# Reshaping a minibinder against the zinc-binding protein ZnuA

The surface covered by this binder is formed mainly by two neighbouring helices of ZnuA, with a loop at either edge. Small and hydrophobic side chains fill its middle, and charged ones line its rim. The target is the binding protein of a high-affinity zinc uptake system from an uncultured Oscillibacter species, and the binder is a 63-residue helical protein. Every structure and every effect on binding described here comes from computation, not measurement.

Target sequence: MELDKKFRDFFETVDNKTMVFGDRFPLRYFADEYGLDCYAAFPGCSTQTEPSAATIAFLTRKVEQEKLGTVYYIEFSNHLVADSIAEATGAQTALFHSCHNVSQADMDAGATYLTLMEGNLETLKATMK

Starting binder: MSDKELIKEYVEKVFDAAKNKKASEEELERKISKMKELLSSIISEEDLDNLIDKQRKEYRKSR

In silico complex, binder last:
């Protein structure tokens, strides 16, 4: 409830809820809940590590067309695709944590998920217009 | 569009962005190295080298 209200309040201030990921998109239900229009280099269940020419062109065009300032990557990414799209568009890159890679020691804390998602909110506040 | 045509568009955009930032020769060569890493599995090395060489010439004229 408190975290949901923070995200809803923030997204009400944003005119363009489009995100481009130079990785797999981590959180389909999150995007659906808040009405985000998310585009990714790979489907969430994909084992692919190399994007197609069509994907590179499409994501680069999407960033330009939507005038996005940021291309996102997830934890443990090599950033290659995100960095490459950012270089072609003048955008920057930023981490958006998938919340899938949490240590066992941290699992007892709903706070660890909460902390990661609060960090994602701060990232969005800094990068989303 | 063919893969080659799509990649040509991408390469042109990278060089345009470098021109707008007035990237140094050293910065430009780092961007080229990254492009080769990204694109080596998508088009042939010969085709990529030709696209890049054309853009290098245009970049040098614009400086």
């Amino acid at each position: 409830m408190e975290l949901d209200k923070k995200f809803r309040d923030f997204f009400e201030t944003v005119d363009n809820k489009t995100m481009v990921f130079g990785d797999r998109f981590p959180l389909r239900y999150f995007a659906d809940e808040y009405g985000l229009d998310c585009y990714a280099a790979f489907p969430g269940c994909s084992t692919q590590t190399e994007p197609s020419a069509a994907t590179i062109a499409f994501l680069t065009r999407k960033v330009e067309q939507e005038k996005l300032g940021t291309v996102y990557y997830i934890e443990f990414s090599n950033h290659l695709v995100a960095d490459s799209i950012a270089e072609a568009t003048g955008a920057q890159t930023a981490l958006f944590h998938s919340c899938h890679n949490v240590s066992q020691a941290d699992m007892d804390a709903g706070a660890t998920y909460l902390t990661l998602m609060e960090g994602n909110l701060e990232t969005l506040k800094a990068t989303m217009k | 569009m063919s893969d080659k045509e799509l990649i040509k568009e991408y390469v042109e955009k990278v060089f345009d962005a470098a021109k707008n930032k007035k990237a140094s020769e050293e910065e430009l060569e780092r961007k080229i190295s990254k492009m080769k890493e990204l694109l080596s599995s998508i088009i042939s090395e010969e085709d990529l080298d030709n696209l890049i060489d054309k853009q290098r010439k245009e970049y040098r004229k614009s400086r």

Each step makes several replacements in the binder and compares the result with the baseline, the best design up to that point.

## Step 1: phenylalanine in place of Tyr10, valine in place of Ala17

Both positions lie in the binder's first helix. Tyr10 rests on target Ile56, Ser84 and Ala88 and hydrogen-bonds to the Ser84 backbone, while Ala17 only grazes target Glu87 and Ala88.

The variant is predicted to bind better and becomes the baseline. Phe10 gives up the hydrogen bond but adds target Thr60 and Ile85, and Val17 settles against Ala88 and Thr89. Fuller nonpolar packing probably explains the gain, though neither replacement can be credited alone.

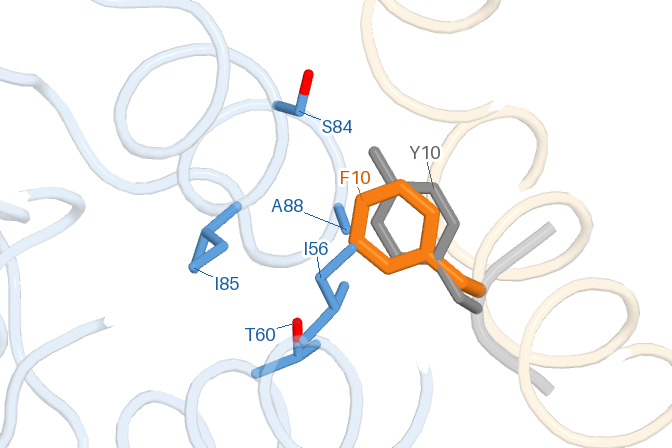
Phenylalanine (new, orange) in place of Tyr10 (old, gray), with target Ile56, Thr60, Ser84, Ile85 and Ala88 in blue. In every panel, a dashed line is a polar contact in that particular model; the text goes by what most predictions agree on, which may be fewer bonds.

## Step 2: tyrosine in place of Glu9 and Phe10, leucine in place of Lys31, glutamate in place of Lys34

Phe10 sits between the target helices. Glu9 forms a salt bridge with target Arg61, and Lys31 and Lys34, in the binder's second helix, pair with target Glu87 and Asp83.

This design scores below the baseline. It docks differently, with Tyr10 against target Ala54, Thr55 and Phe58, and Glu34 hydrogen-bonded to Ser52 and Thr55. Removing three salt bridges may leave too little to hold the original orientation.

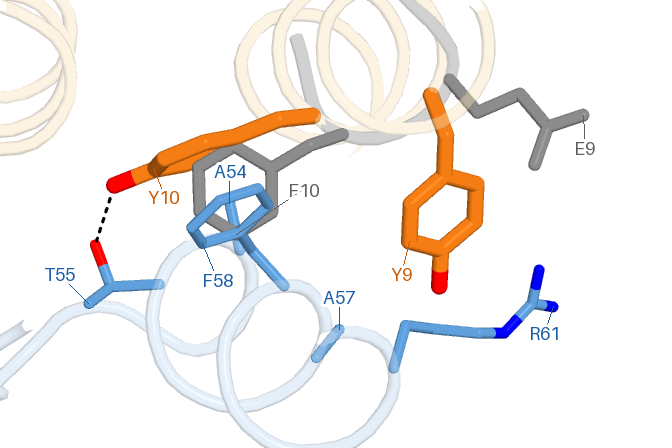
Tyrosine in place of Phe10 and Glu9 near target Thr55, Phe58 and Arg61, with the old binder laid onto the new pose.

## Step 3: lysine in place of Asp16 and Glu37, valine in place of Leu28, arginine in place of Lys34

Asp16 and Leu28 make no lasting target contact. Lys34 and Glu37 both touch target Leu80, and Lys34 pairs with Asp83.

The model ranks this variant better, so all four replacements carry forward. Arg34 still touches target Leu80 and Asp83 but now pairs with Glu87. Lys37 stays on Leu80, and positions 16 and 28 remain off the interface. Exchanging two acids for bases plausibly suits this acidic rim.

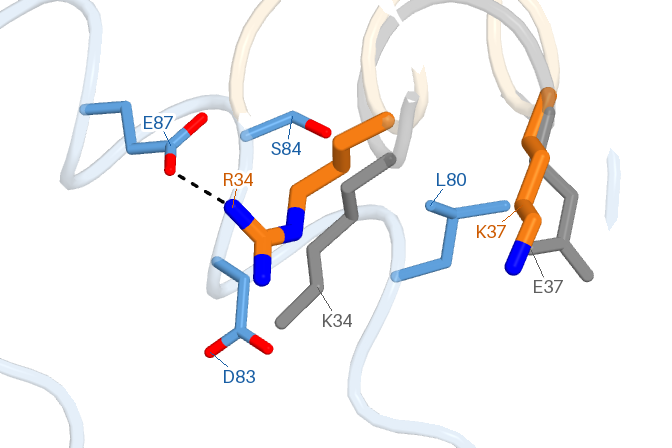
Arginine in place of Lys34 and lysine in place of Glu37, beside target Leu80, Asp83 and Glu87.

## Step 4: tyrosine in place of Phe10, leucine in place of Val28, glutamate in place of Arg34, lysine in place of Leu38

Phe10 and Leu38 share target Ile56, and Leu38 also covers Pro51, Leu80 and Val81. Arg34 pairs with target Glu87, while Val28 stays clear.

Predicted binding is far worse, and the model cannot place the binder reliably. In the old orientation, Lys38 would bring a charge into a hydrophobic patch and Glu34 would face two acids. Either could be costly.

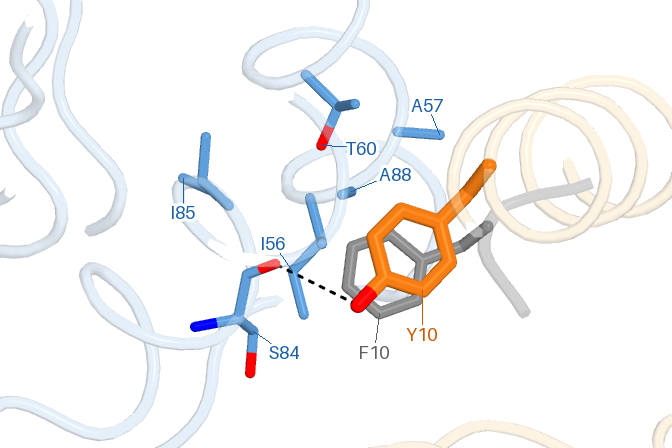
Tyrosine in place of Phe10, with target Ile56, Ser84, Ile85 and Ala88.

## Step 5: lysine in place of Val14, glutamine in place of Lys31, asparagine in place of Lys37, phenylalanine in place of Leu38

Val14 touches target Ala88, Lys31 pairs with Glu87, and Lys37 and Leu38 both lean on Leu80.

The variant ranks far worse. Lys14 takes over the salt bridge to target Glu87, and Phe38 retains most of the hydrophobic patch, but positions 34, 37 and 38 all let go of Leu80. A new charge pair apparently cannot make up for that packing.

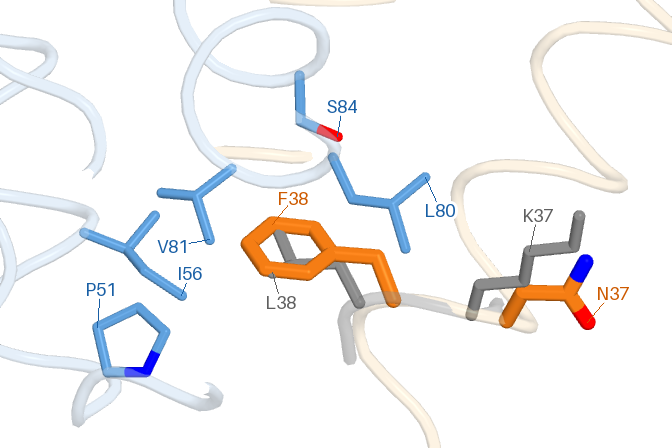
Phenylalanine in place of Leu38 and asparagine in place of Lys37, near target Ile56, Leu80 and Val81.

## Step 6: lysine in place of Glu9, Arg34 and Leu38, alanine in place of Val17

Glu9 and Arg34 pair with target Arg61 and Glu87. Val17 covers target Ala88 and Thr89, and Leu38 occupies the hydrophobic patch.

By the model, this design is much less likely to bind, and no dependable arrangement emerges. Ala17 and Lys34 were present at the start, so suspicion falls mainly on Lys38 and on Lys9, which would face a like charge.

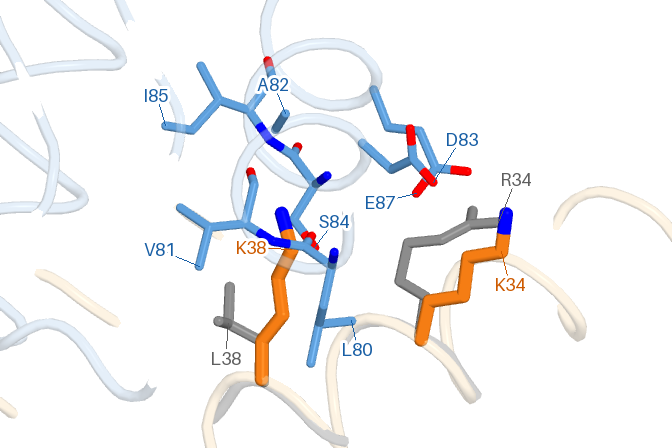
Lysine in place of Leu38 and Arg34 near target Leu80, Val81 and Asp83, with the variant laid onto the earlier pose.

## Step 7: tyrosine in place of Val14, histidine in place of Val17, glutamate in place of Lys21, threonine in place of Lys37

The two valines lie over target Ala88, with Val17 also on Thr89. Lys21 brushes target Gly90, and Lys37 touches Leu80.

The result scores far below the baseline. Tyr14 reaches target Glu87 and His17 hydrogen-bonds to the Thr89 backbone, but binder Lys31 loses its salt bridge. The rings may be too bulky here, and the lost positive charge may also matter.

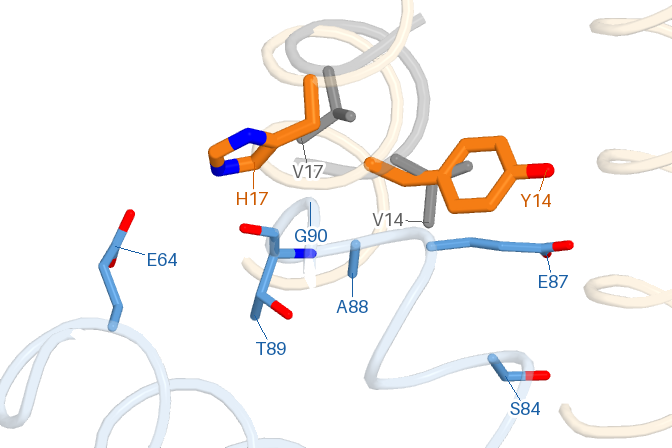
Histidine in place of Val17 and tyrosine in place of Val14, over target Glu87, Ala88 and Thr89.

## Step 8: isoleucine in place of Val17, lysine in place of Leu38 and Ser41, phenylalanine in place of Lys57

Val17 and Leu38 hold their earlier contacts, Ser41 skims target Glu50, and binder Lys57, in the third helix, has no steady partner.

The design is predicted to bind far more weakly, again without a settled position. Lys38 is the one replacement shared by all three such cases so far, making it the likeliest cause.

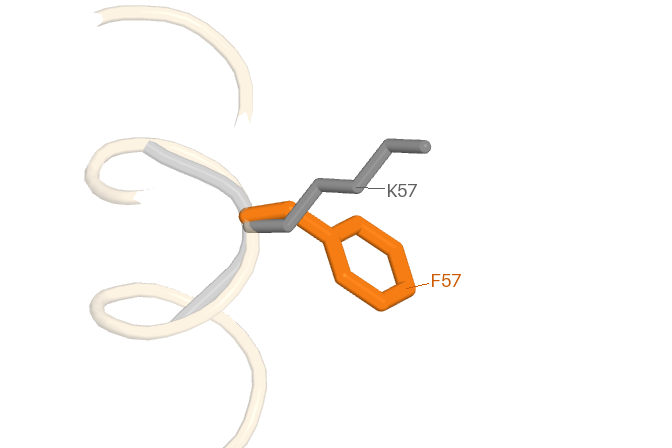
Phenylalanine in place of binder Lys57, with the variant laid onto the earlier pose and no target residue near enough to draw.

## Step 9: histidine in place of Arg34, phenylalanine in place of Leu39, asparagine in place of Gln55, tryptophan in place of Tyr59

Arg34 spans target Leu80, Asp83 and Glu87, and Leu39 hardly reaches Ile56. Binder Gln55 and Tyr59 lie off the interface.

This variant is predicted to bind more tightly and becomes the baseline. His34 keeps target Leu80 and hydrogen-bonds to Glu87, Phe39 rests on Ile56, and the other two replacements stay clear. Binder Phe10 regains target Ile85, and Lys21 bonds to the Gly90 backbone. Better central packing may outweigh the loss of the salt bridges from positions 31 and 34.

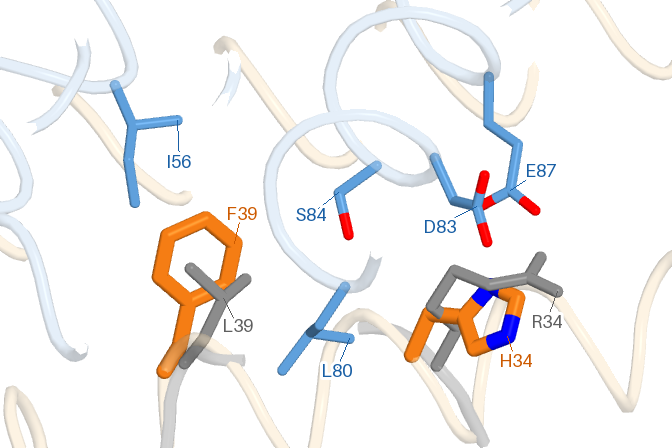
Histidine in place of Arg34 and phenylalanine in place of Leu39, with target Ile56, Leu80 and Glu87.

## Step 10: tryptophan in place of Met1, threonine in place of Val17, tyrosine in place of Lys37, phenylalanine in place of Ile42

Met1 grazes target Arg61, while Val17, Lys37 and Ile42 touch target Thr89, Leu80 and Ala53, respectively.

The model ranks the variant far worse. Thr17 trades packing for a hydrogen bond to the target Ala88 backbone, and Phe42 moves to Ser52. Binder Leu6 leaves target Ala53 and Leu38 leaves Leu80, suggesting that the larger side chains unseat the binder.

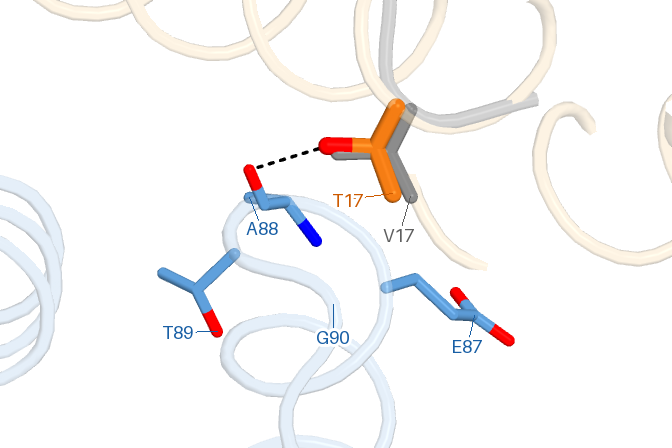
Threonine in place of Val17, beside target Ala88 and Thr89.

## Step 11: phenylalanine in place of Glu9, histidine in place of Lys13

Glu9 pairs with target Arg61. Lys13 pairs with target Glu64 and touches Ala88, although it sits close to the like-charged Arg61.

Predicted binding is worse. Phe9 lies across target Ala57, Thr60 and Arg61, and His13 hydrogen-bonds to Glu64. These contacts seem a poor exchange for two salt bridges.

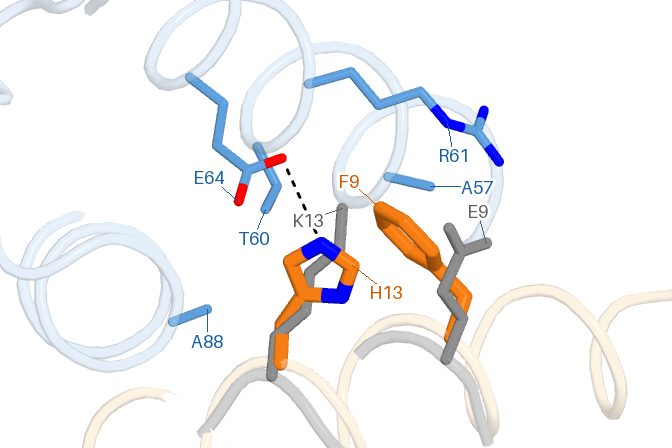
Histidine in place of Lys13 and phenylalanine in place of Glu9, facing target Arg61 and Glu64.

## Step 12: isoleucine in place of Val17, arginine in place of Lys37

Val17 touches target Thr89, and Lys37 touches Leu80.

The variant scores about level with the baseline, which stands. Ile17 spreads over target Ala88, Thr89 and Gly90, and Arg37 keeps Leu80. Both preserve the old chemistry, which probably explains the tolerance.

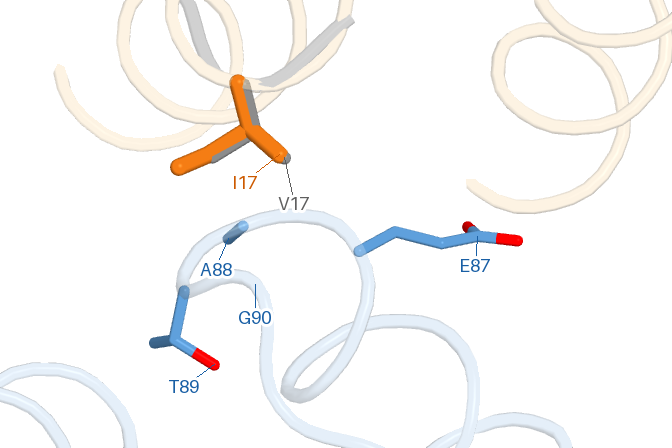
Isoleucine in place of Val17, against target Ala88, Thr89 and Gly90.

## Step 13: aspartate in place of Glu9, tyrosine in place of Lys13, alanine in place of Val14 and Lys37

Glu9 and Lys13 pair with target Arg61 and Glu64, Val14 touches Ala88, and Lys37 touches Leu80.

This design is predicted to bind much worse. Asp9, apparently too short, loses its partner, and Tyr13 meets target Glu64 without a charge. Binder Phe10 slips off target Ser84 and Ile85, and His34 off Leu80, so both rim and centre probably suffer.

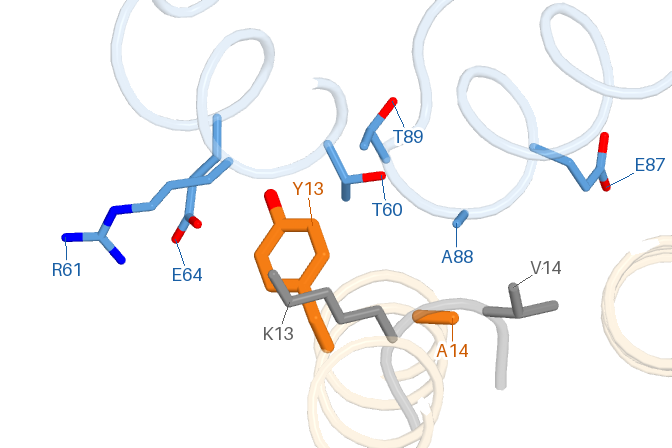
Tyrosine in place of Lys13 and alanine in place of Val14, near target Glu64, Ala88 and Thr89.

## Step 14: serine in place of Asp3, tyrosine in place of Leu6, glutamine in place of Lys21, proline in place of Lys31

Asp3 and Leu6 touch target Ala53, with Leu6 also on Ala54. Lys21 bonds to the target Gly90 backbone, and Lys31 lies against Glu87.

The ranking is essentially unchanged, and the baseline stays. Tyr6 adds target Ala57 and Pro31 keeps Glu87, while Ser3 and Gln21 loosen their contacts. These peripheral changes may be minor or may cancel.

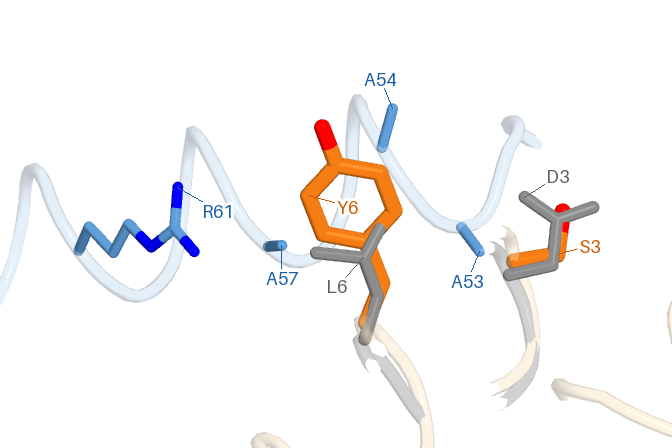
Tyrosine in place of Leu6 and serine in place of Asp3, beside target Ala53, Ala54 and Ala57.

## Step 15: lysine in place of Glu9, leucine in place of Phe10, alanine in place of Leu38, phenylalanine in place of Ile42

Glu9 pairs with target Arg61, and Ile42 touches Ala53. Phe10 and Leu38 bridge from target Ile56 to the neighbouring helix.

The variant ranks far below the baseline. Lys9 finds no partner, Leu10 loses target Ser84, Ile85 and Ala88, and Ala38 scarcely reaches Leu80. Broader contact by Phe42 around target Pro51 apparently cannot offset an underfilled centre.

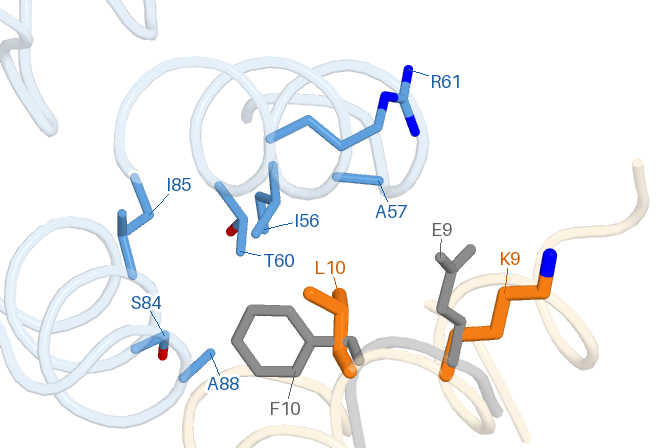
Leucine in place of Phe10 and lysine in place of Glu9, with target Ile56, Thr60, Arg61 and Ile85.

## Step 16: tyrosine in place of Glu9 and Phe10, glutamate in place of His34, lysine in place of Leu38

Glu9 pairs with target Arg61, His34 bonds to Glu87, and Phe10 and Leu38 cover Ile56.

The model finds binding far less likely and offers no trustworthy complex. Putting charge at 38 while removing both polar links plausibly undermines the whole site.

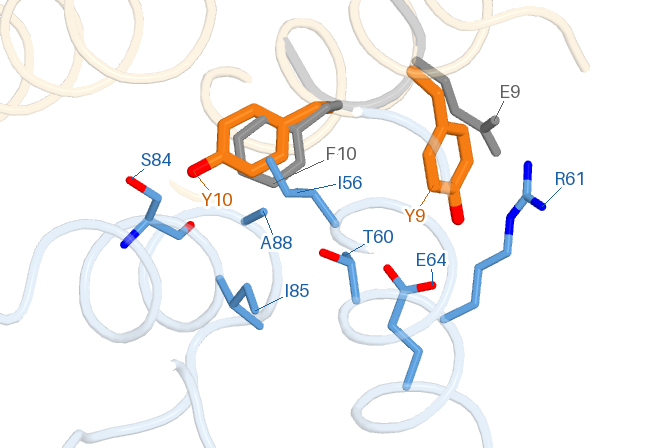
Tyrosine in place of Phe10 and Glu9 near target Ile56, Arg61 and Ser84, with the variant laid onto the earlier pose.

## Step 17: tyrosine in place of Phe10, leucine in place of Lys31, glutamate in place of His34, lysine in place of Leu38

Phe10 and Leu38 fill the centre, while Lys31 and His34 contact target Glu87.

This design also scores far below the baseline. Tyr10 bonds to the target Ser84 backbone but loses Ile85, Glu34 disengages, and Lys38 abandons Ile56 and Leu80 for Ser84. The hydrogen bonds seem unable to replace hydrophobic packing.

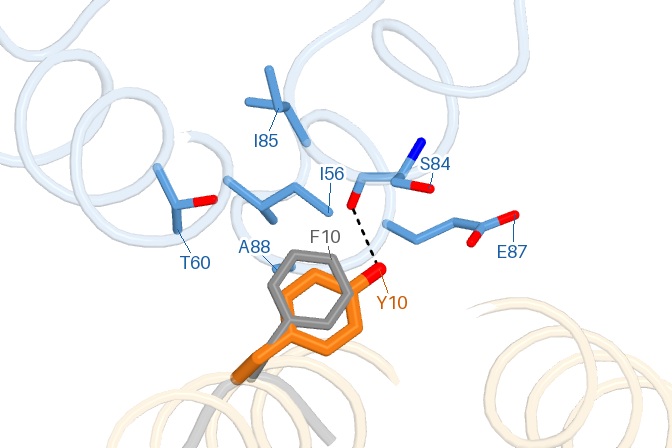
Tyrosine in place of Phe10, among target Ile56, Ser84, Ile85 and Ala88.

## The resulting design and what the target favors

The best design is that of step 9, which also carries the replacements from steps 1 and 3, with histidine superseding arginine at 34. It ranks far better than the start, and its interface is predicted with confidence.

Final binder: MSDKELIKEFVEKVFKVAKNKKASEEEVERKISHMKKLFSSIISEEDLDNLIDKNRKEWRKSR

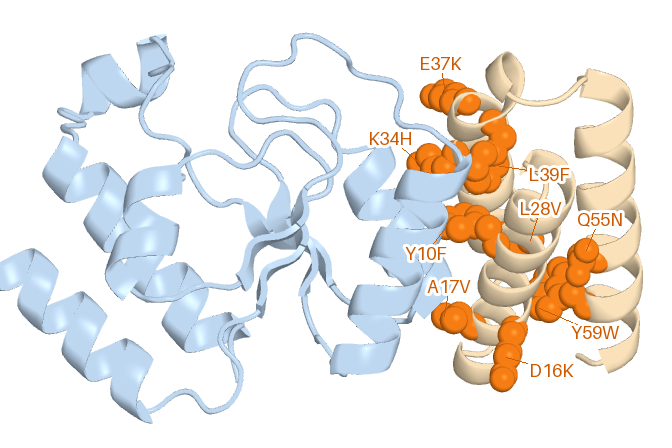
The final complex, with the target pale blue, the binder pale orange and side chains that differ from the start as orange spheres.

The predictions favor a hydrophobic centre: binder Phe10, Leu38 and Phe39 around target Ile56, with Phe10 reaching Ile85 and Leu38 reaching Leu80. Around it, they favor compact nonpolar side chains: valine at 14, valine or isoleucine at 17, and isoleucine at 42. At the rim, they favor binder Glu9 and Lys13 opposite target Arg61 and Glu64, a hydrogen-bond donor such as histidine at 34 facing Glu87, and lysine or arginine at 37. Binder positions 3, 6, 21 and 31 appear more forgiving.

The modelled results argue against lysine at 38 above all, and also against glutamate at 34, shrinking the central side chains, bulky rings at 14 and 17, and breaking the salt bridges at 9 and 13. Because no replacement is tested alone, these preferences are inferences from combinations.